# Designing a minibinder against an anti-sigma factor antagonist

The target is an anti-sigma factor antagonist from Cyanophyceae.

Target sequence: MDFKLRIRTAETPQGQKLAIVPLEGRFDAKAASEVRQLLQQVLDFGYHNLLIDMSAVTFMDSSGLGVLISALRKCRAAGGNLSLCCVPESVSLVLSLTSMEKVLTCFDDLETGIANFSTASSAR

Starting binder sequence: SGLSREELIERLIRVLERNPEYVEELAKIIVENPGLSREEKLEYIERLGEHFPDQRRAFYDYFESN

A model of the two together, with the target as the first chain:
């Protein structure tokens, strides 16, 4: 599937560019390389604020989580941020088990994610 | 949210009862999590074994090899 056709663009409340990236299916080791490449392409196009739409994701493991954490760090290094929305219960459980809900902001729905997207001020 | 370990275990069991195909994958996530102590990992594995007794041996074998 050509997921570049599914990426939407918006602006943060502060008027900064925001990419909305929908994922689908199992976000595991098999999908990790493809998603990593997708997120890198979005960053290379100049989007440093990413909102990952998880609504069609069925499961996520450590490989998927690693891709998201790596992308978050790249966004923050560029002065932006990465957040999730529409996180299914199975994915939410993985975030809680790994304590990554402290690092990855999750919004209940896409509209709330756009309206409340916050650019990180700095990374330490 | 700051769920207690007991609440997190209860949620884990609920998700796995509805999605039994994830049992081994979630057990692996727990065992491989460097943020958990070995005692914490064992607590999760023991609770999983109580609710999924046919897989109890596999959980412990995986825990002991990691």
């Amino acid at each position: 599937m050509d997921f570049k056709l599914r990426i939407r663009t918006a602006e943060t409340p502060q008027g900064q560019k925001l990419a909305i990236v929908p994922l689908e299916g199992r976000f595991d080791a098999k999908a990790a390389s493809e998603v990593r490449q997708l997120l890198q392409q979005v960053l290379d196009f100049g989007y440093h604020n990413l909102l990952i739409d998880m609504s069609a994701v069925t499961f996520m493991d450590s490989s998927g989580l690693g891709v998201l954490i790596s992308a978050l760090r790249k966004c923050r290094a560029a002065g932006g941020n990465l957040s999730l929305c529409c996180v299914p219960e199975s994915v939410s459980l993985v975030l809680s088990l790994t304590s990554m809900e402290k690092v990855l902001t999750c919004f209940d729905d896409l509209e709330t994610g756009i309206a409340n997207f916050s650019t990180a001020s700095s990374a330490r | 949210s700051g769920l207690s370990r007991e609440e997190l275990i209860e949620r884990l069991i609920r998700v796995l009862e509805r999605n039994p195909e994830y049992v081994e994958e979630l057990a692996k996530i727990i065992v491989e999590n460097p943020g958990l102590s070995r005692e914490e990992k064992l607590e999760y594995i023991e609770r999983l074994g109580e609710h999924f007794p046919d897989q109890r041996r596999a959980f412990y074998d995986y825990f002991e090899s990691n």

All structures and outcomes here are computed predictions, untested in the laboratory.

## Around the target's Leu97

Round 1 makes the mutation Tyr44Asn in the binder's third helix, where the tyrosine rests against the target's Leu97. The variant is predicted to bind much more weakly than the starting design and is dropped. It has no reliable placement on the target. A small, polar asparagine probably cannot replace the ring's packing, whether against the target or within the binder.

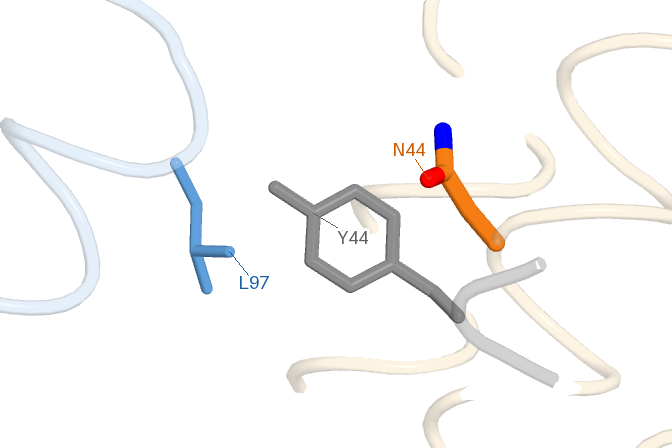
Tyr44Asn beside the target's Leu97, with the old side chain in gray, the new one in orange and the target in blue. Only one of the repeated predictions is pictured each time, with dashes for its possible hydrogen bonds; only those that persist from model to model count as bonds in the text.

Round 2, Ile30Trp, changes a residue in the binder's second helix that also touches the target's Leu97. Predicted binding is far weaker, so isoleucine stays. The bound arrangement becomes uncertain, perhaps because tryptophan, though also hydrophobic, is too bulky for this space.

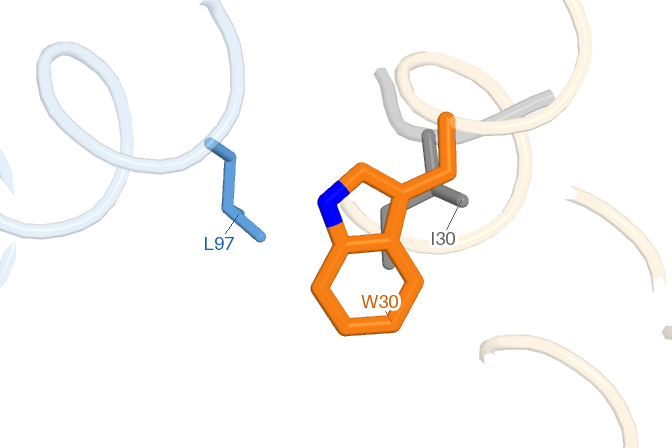
Ile30Trp shown with the target's Leu97.

In round 3, Leu36Phe alters a binder loop residue that has no consistent contact with the target. The variant is predicted to bind about as tightly as before and is not kept. The new ring reaches the target's Leu97. Elsewhere, the binder's Gly2 backbone and Arg11 gain hydrogen bonds to the target's Glu101 and Ser96, respectively, and binder Leu26 meets target Leu93. Extra contacts alone need not improve a design.

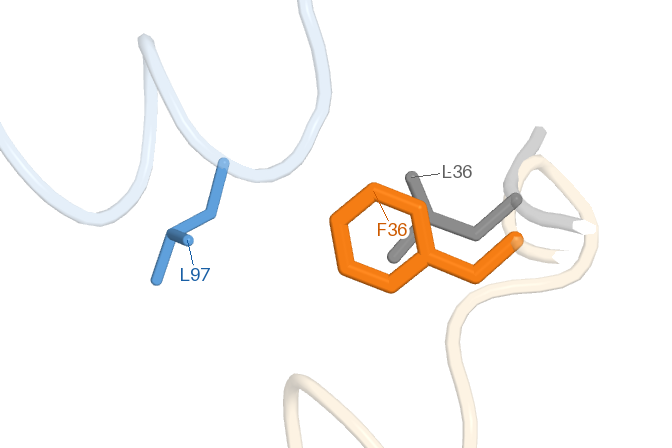
Leu36Phe shown with the target's Leu97.

Round 4 brings Leu8His to the binder's first helix, where the leucine lies against the target's Ser96 and Leu97. This design is predicted to bind more weakly and is set aside. Its contacts cannot be assigned with confidence, but the more polar histidine is plausibly a poorer cover for the target's hydrophobic leucine.

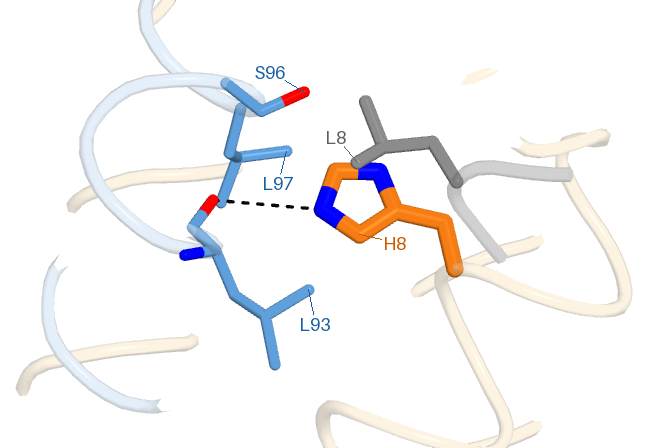
Leu8His with the target's Leu93, Ser96 and Leu97.

## The target's Phe59, Leu93 and Arg26

Round 5 tests Tyr22Asn in the binder's second helix. The tyrosine hydrogen-bonds to the backbone of the target's Thr58 and leans on its Phe59. Weaker binding is predicted, and tyrosine is retained. Asparagine still touches target Phe59 and finds a hydrogen bond to target Arg26, but the backbone bond is gone, probably because the side chain is too short. The binder's Glu25 also ends up near the target's Asp61, bringing negative charges together.

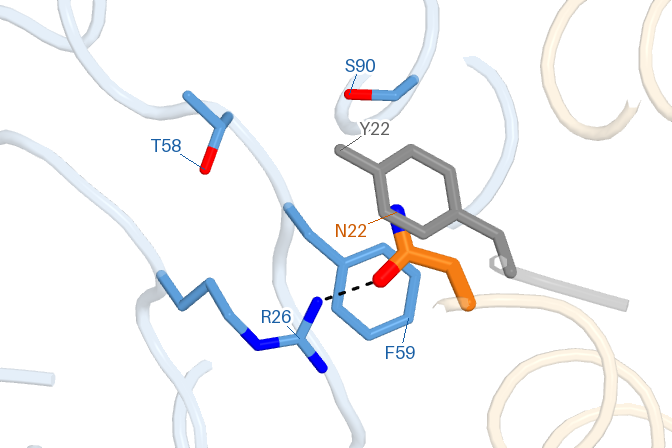
Tyr22Asn with the target's Arg26, Thr58, Phe59 and Ser90.

Round 6, Val15Ile, adds one carbon to a first-helix side chain nestled against the target's Glu89 and Leu93. The variant is predicted to bind much more weakly and is discarded. No dependable complex emerges. Such a large response to so small a change suggests that valine already fills the available room.

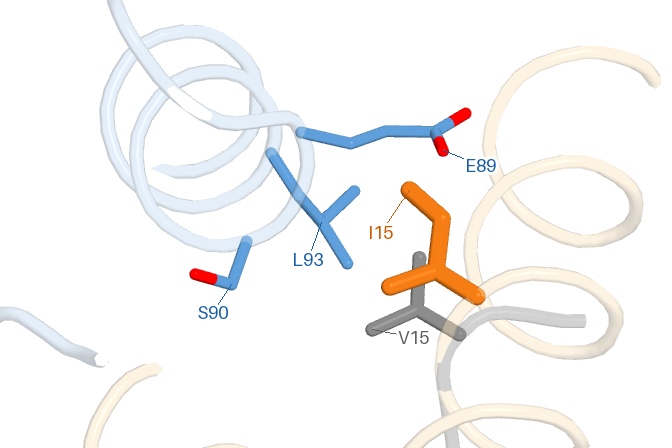
Val15Ile with the target's Glu89, Ser90 and Leu93.

One helical turn away, round 7 makes Leu12Phe, replacing another binder residue in contact with the target's Leu93. Predicted binding falls sharply, and leucine stays. The binder's position on the target is now unclear. A broad, rigid ring may not fit where the branched leucine does.

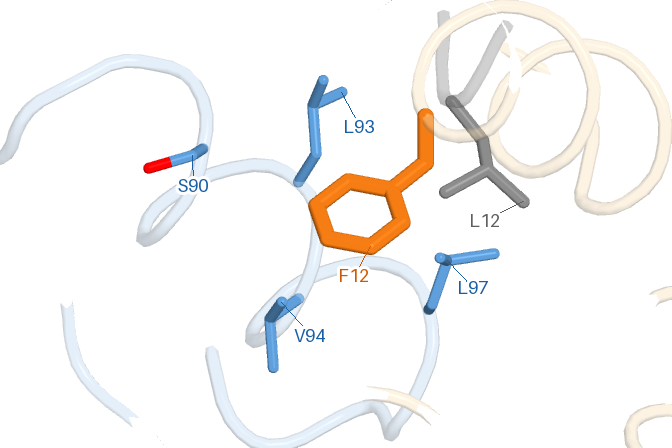
Leu12Phe with the target's Ser90, Leu93, Val94 and Leu97.

Round 8 reverses a charge with Glu25Lys. This glutamate in the binder's second helix forms a salt bridge with the target's Arg26 and touches its Phe59. The lysine version is predicted to bind more weakly and is not carried forward. There is no trustworthy bound structure to inspect, but trading attraction to the arginine for repulsion is a likely cause.

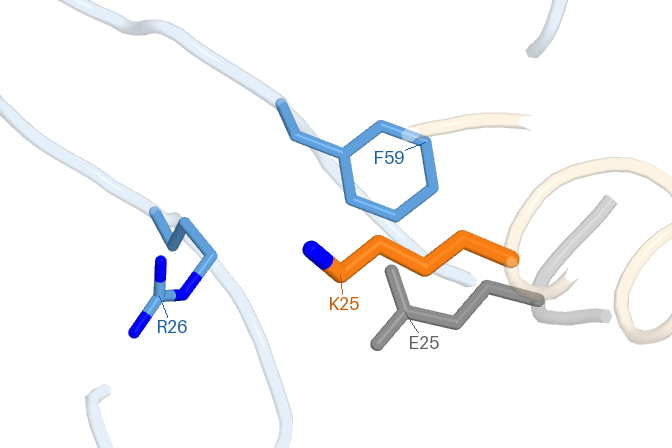
Glu25Lys with the target's Arg26 and Phe59.

Round 9, Asn19His, falls in the loop between the binder's first two helices, where the asparagine makes no lasting target contact. The variant is predicted to bind more tightly and becomes the best design so far. Histidine makes no lasting contact either, although binder Arg11 gains a hydrogen bond to target Ser96 and binder Leu26 now touches target Leu93. Both contacts also appear in round 3 without benefit, so they do not explain the gain on their own.

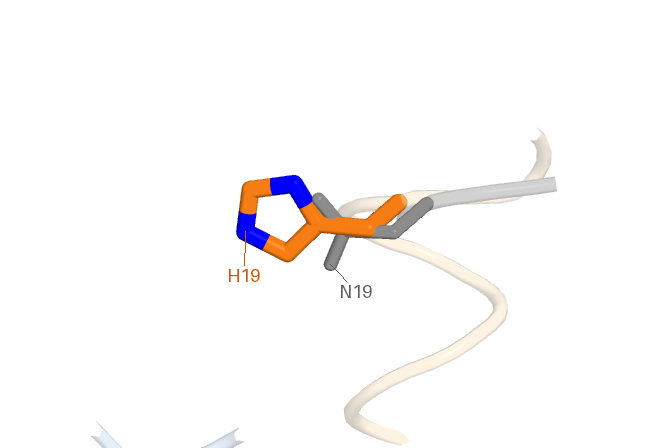
Asn19His, with no target residue near enough to be drawn.

Round 10 applies Tyr22Asn to the binder that now carries His19. Here the tyrosine bonds to the backbone of the target's Thr58 and contacts its Phe59 and Ser90. Once again the prediction is weaker binding, and the mutation is dropped. Asparagine bonds to target Arg26 and touches Phe59 as before. Meanwhile, binder Glu25 loses its salt bridge and nears target Asp61, and binder Arg11 loses its hydrogen bonds to target Ser92 and Ser96. The tyrosine may help hold the wider interface in register.

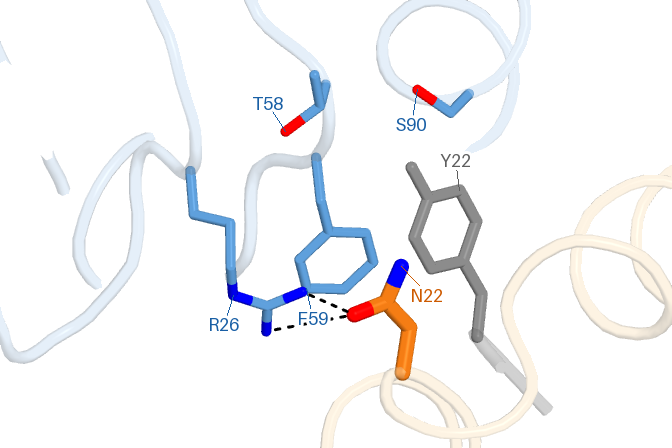
Tyr22Asn among the target's Arg26, Thr58, Phe59 and Ser90.

In round 11, Glu25Trp puts a large aromatic group in place of the glutamate that pairs with the target's Arg26 and lies against its Phe59. The design is predicted to bind much more weakly and is rejected. It finds no well-defined position on the target, probably because it both gives up the salt bridge and adds bulk.

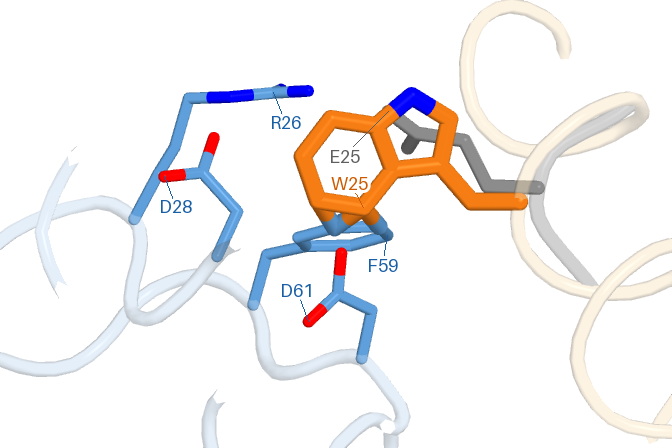
Glu25Trp with the target's Arg26, Asp28, Phe59 and Asp61.

Round 12 tries a smaller ring, Glu25Phe, at the same contact with the target's Arg26 and Phe59. Far weaker binding is predicted here too, so glutamate remains. The complex is again uncertain. Despite the nearby aromatic partner, this charged patch of the target seems poorly suited to a hydrophobic ring.

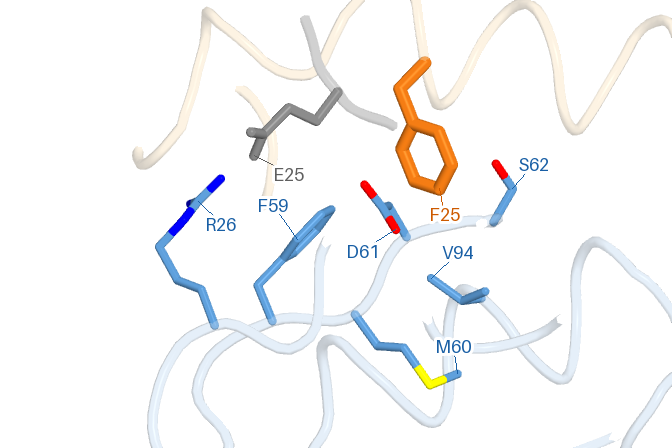
Glu25Phe with target residues including Arg26, Phe59, Met60 and Asp61.

## Along the target helix from Glu89 to Leu97

Round 13, Ile30Val, trims a carbon from a binder side chain that meets the target's Leu97. Predicted binding is essentially unchanged, and the best design so far keeps isoleucine. Valine preserves the contact, while binder Arg11 adds packing against target Ser92. Together with round 2, this suggests that the position accepts compact hydrophobic residues but has limited room for larger ones.

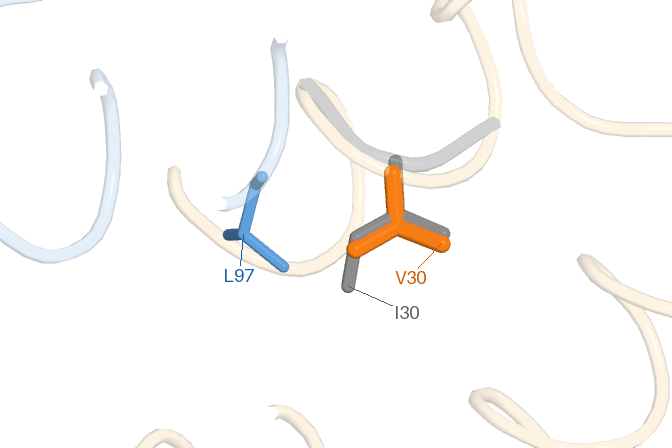
Ile30Val beside the target's Leu97.

Round 14 makes Arg14Asn in the binder's first helix, where the arginine only grazes the target's Glu89. The variant is predicted to bind about equally well and is not adopted. Asparagine has no persistent contact with the target, which implies that the arginine's glancing touch contributes little, despite the opposite charges.

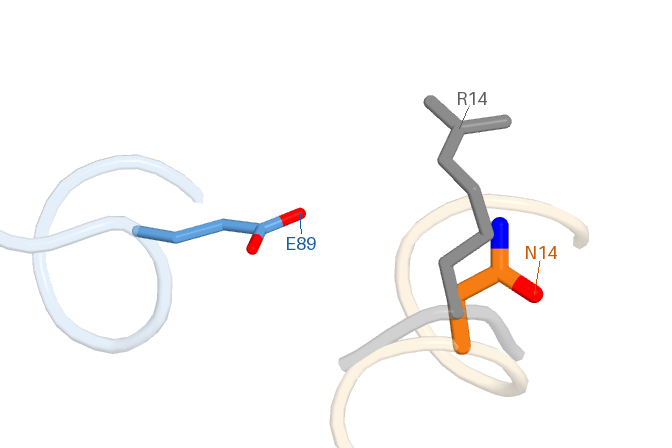
Arg14Asn shown with the target's Glu89.

In round 15, Leu26Phe enlarges a second-helix residue that sits against the target's Phe59 and Leu93. Tighter binding is predicted, making this the best design so far. The ring keeps both partners and also reaches the target's Ser90, Val94 and Leu97. Binder His19 gains a hydrogen bond to target Glu89, while binder Val15 and Ile29 lose touch with target Ser90 and Val94, respectively. Phenylalanine probably fills a largely hydrophobic hollow between the target's loop and helix that leucine leaves partly empty.

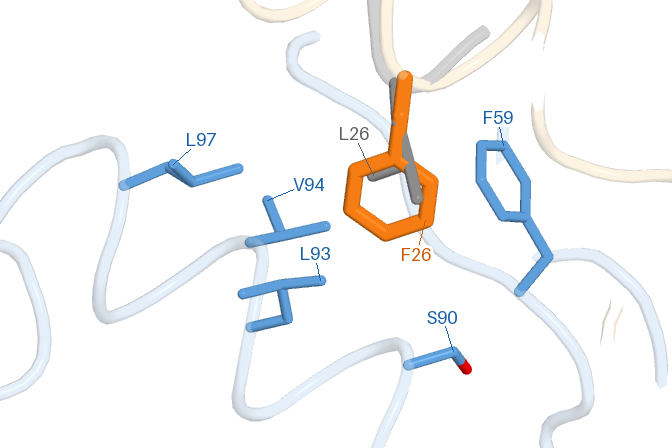
Leu26Phe with the target's Phe59, Ser90, Leu93, Val94 and Leu97.

Round 16, Arg11Lys, exchanges one positive residue for another in the binder's first helix. The arginine hydrogen-bonds to the target's Ser92 and Ser96 and lies along its Ser92 and Leu93. The lysine version is predicted to bind more tightly and is carried forward. It has all the same partners, so the contacts leave the improvement unexplained. The slimmer side chain may simply fit more easily.

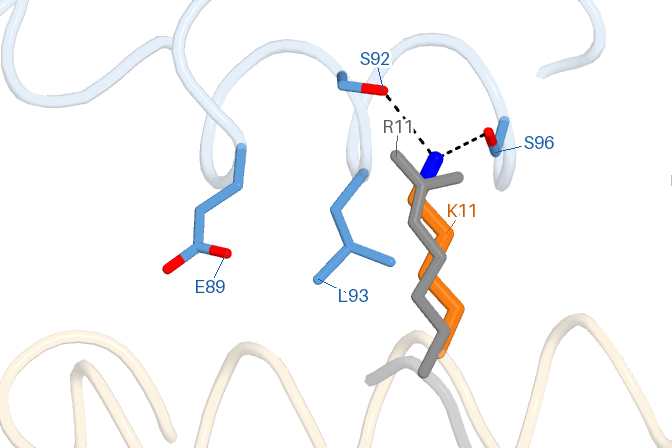
Arg11Lys with the target's Glu89, Ser92, Leu93 and Ser96.

## The interface rim and neighboring positions

Round 17, Glu25Asp, shortens the binder's acidic side chain that pairs with the target's Arg26 and contacts its Phe59. Predicted binding hardly shifts, so glutamate is retained. Aspartate maintains both interactions, and binder Tyr22 adds packing against target Thr58. Of the replacements tried here, only this one keeps the negative charge and only this one is tolerated, suggesting that charge matters more than exact length.

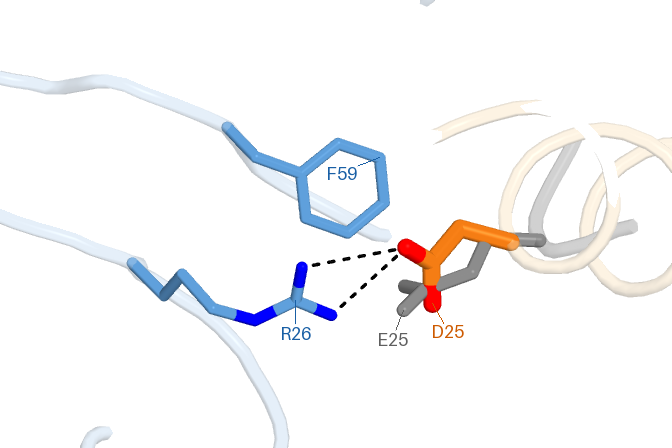
Glu25Asp with the target's Arg26 and Phe59.

Round 18 introduces Leu16Thr in the binder's first helix, at a leucine with no regular target contact. The result is predicted to bind more tightly and becomes the best design so far. Threonine does not engage the target either. Binder Tyr22 shifts its packing from target Ser90 to Thr58, and binder Phe26 and Tyr44 lose contact with target Leu97. The helices may settle a little differently, but these contacts offer no clear reason for the gain.

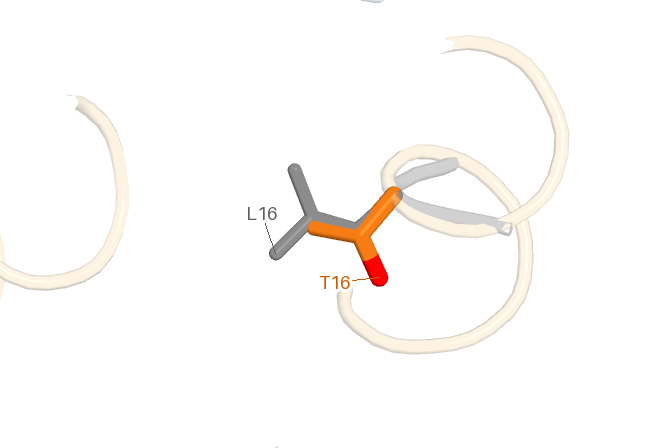
Leu16Thr, with no target residue close enough to be shown.

Round 19, His19Asn, restores the binder's original loop residue in place of a histidine that now touches and hydrogen-bonds to the target's Glu89. The variant is predicted to bind about as tightly, and histidine stays. Asparagine makes the hydrogen bond too, and the backbone of binder Gly2 gains one to target Glu101. The advantage of histidine in round 9 thus appears to depend on the surrounding sequence.

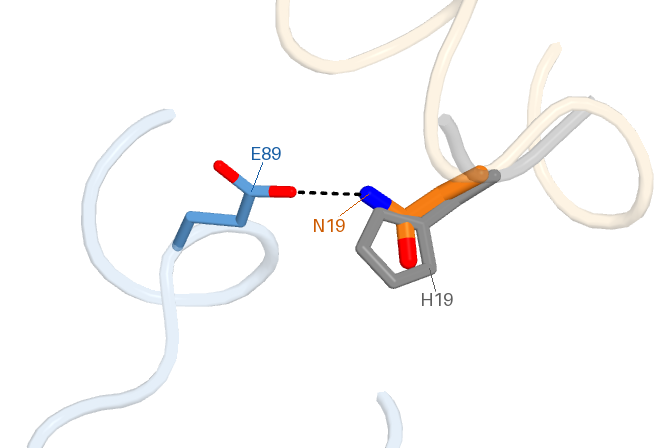
His19Asn beside the target's Glu89.

## The whole interface

The best design overall comes from round 18 and carries Arg11Lys + Leu16Thr + Asn19His + Leu26Phe. It is predicted to bind much more tightly than the starting design, with a confidently modelled interface.

Final binder sequence: SGLSREELIEKLIRVTERHPEYVEEFAKIIVENPGLSREEKLEYIERLGEHFPDQRRAFYDYFESN

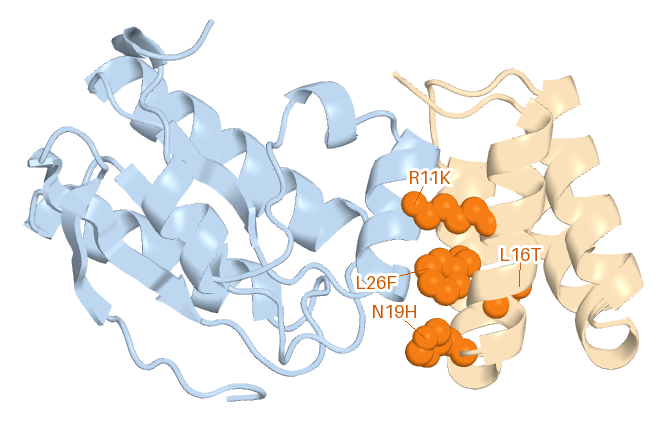
The final complex, with the target in pale blue, the binder in pale orange and the side chains that differ from the start as orange spheres.

The predictions favor a closely fitted hydrophobic surface over the target's Phe59, Leu93, Val94 and Leu97. On the binder, that means phenylalanine at position 26, surrounded by the aliphatic Leu8, Leu12, Val15, Ile29 and either isoleucine or valine at 30. Added bulk helps at 26, but the larger residues tried at 12, 15 and 30 are strongly disfavored.

Around this center, the predictions favor specific polar partners: tyrosine at binder position 22 to reach the backbone of target Thr58, glutamate or aspartate at 25 to pair with target Arg26, and lysine at 11 facing target Ser92 and Ser96. Either histidine or asparagine at binder position 19 can bond to target Glu89. The final model also has a salt bridge from binder Arg18 to target Glu89 and a hydrogen bond from binder Asn33 to the backbone of target Leu97, though neither position is tested by mutation.

Binder residues without steady target contact in the final model also deserve care, since threonine is preferred to leucine at 16 and Tyr44Asn is very costly in the starting design. At the interface itself, the predictions argue against crowding the snug aliphatic positions, placing histidine at 8, shortening 22 to asparagine, or giving 25 a positive or aromatic side chain.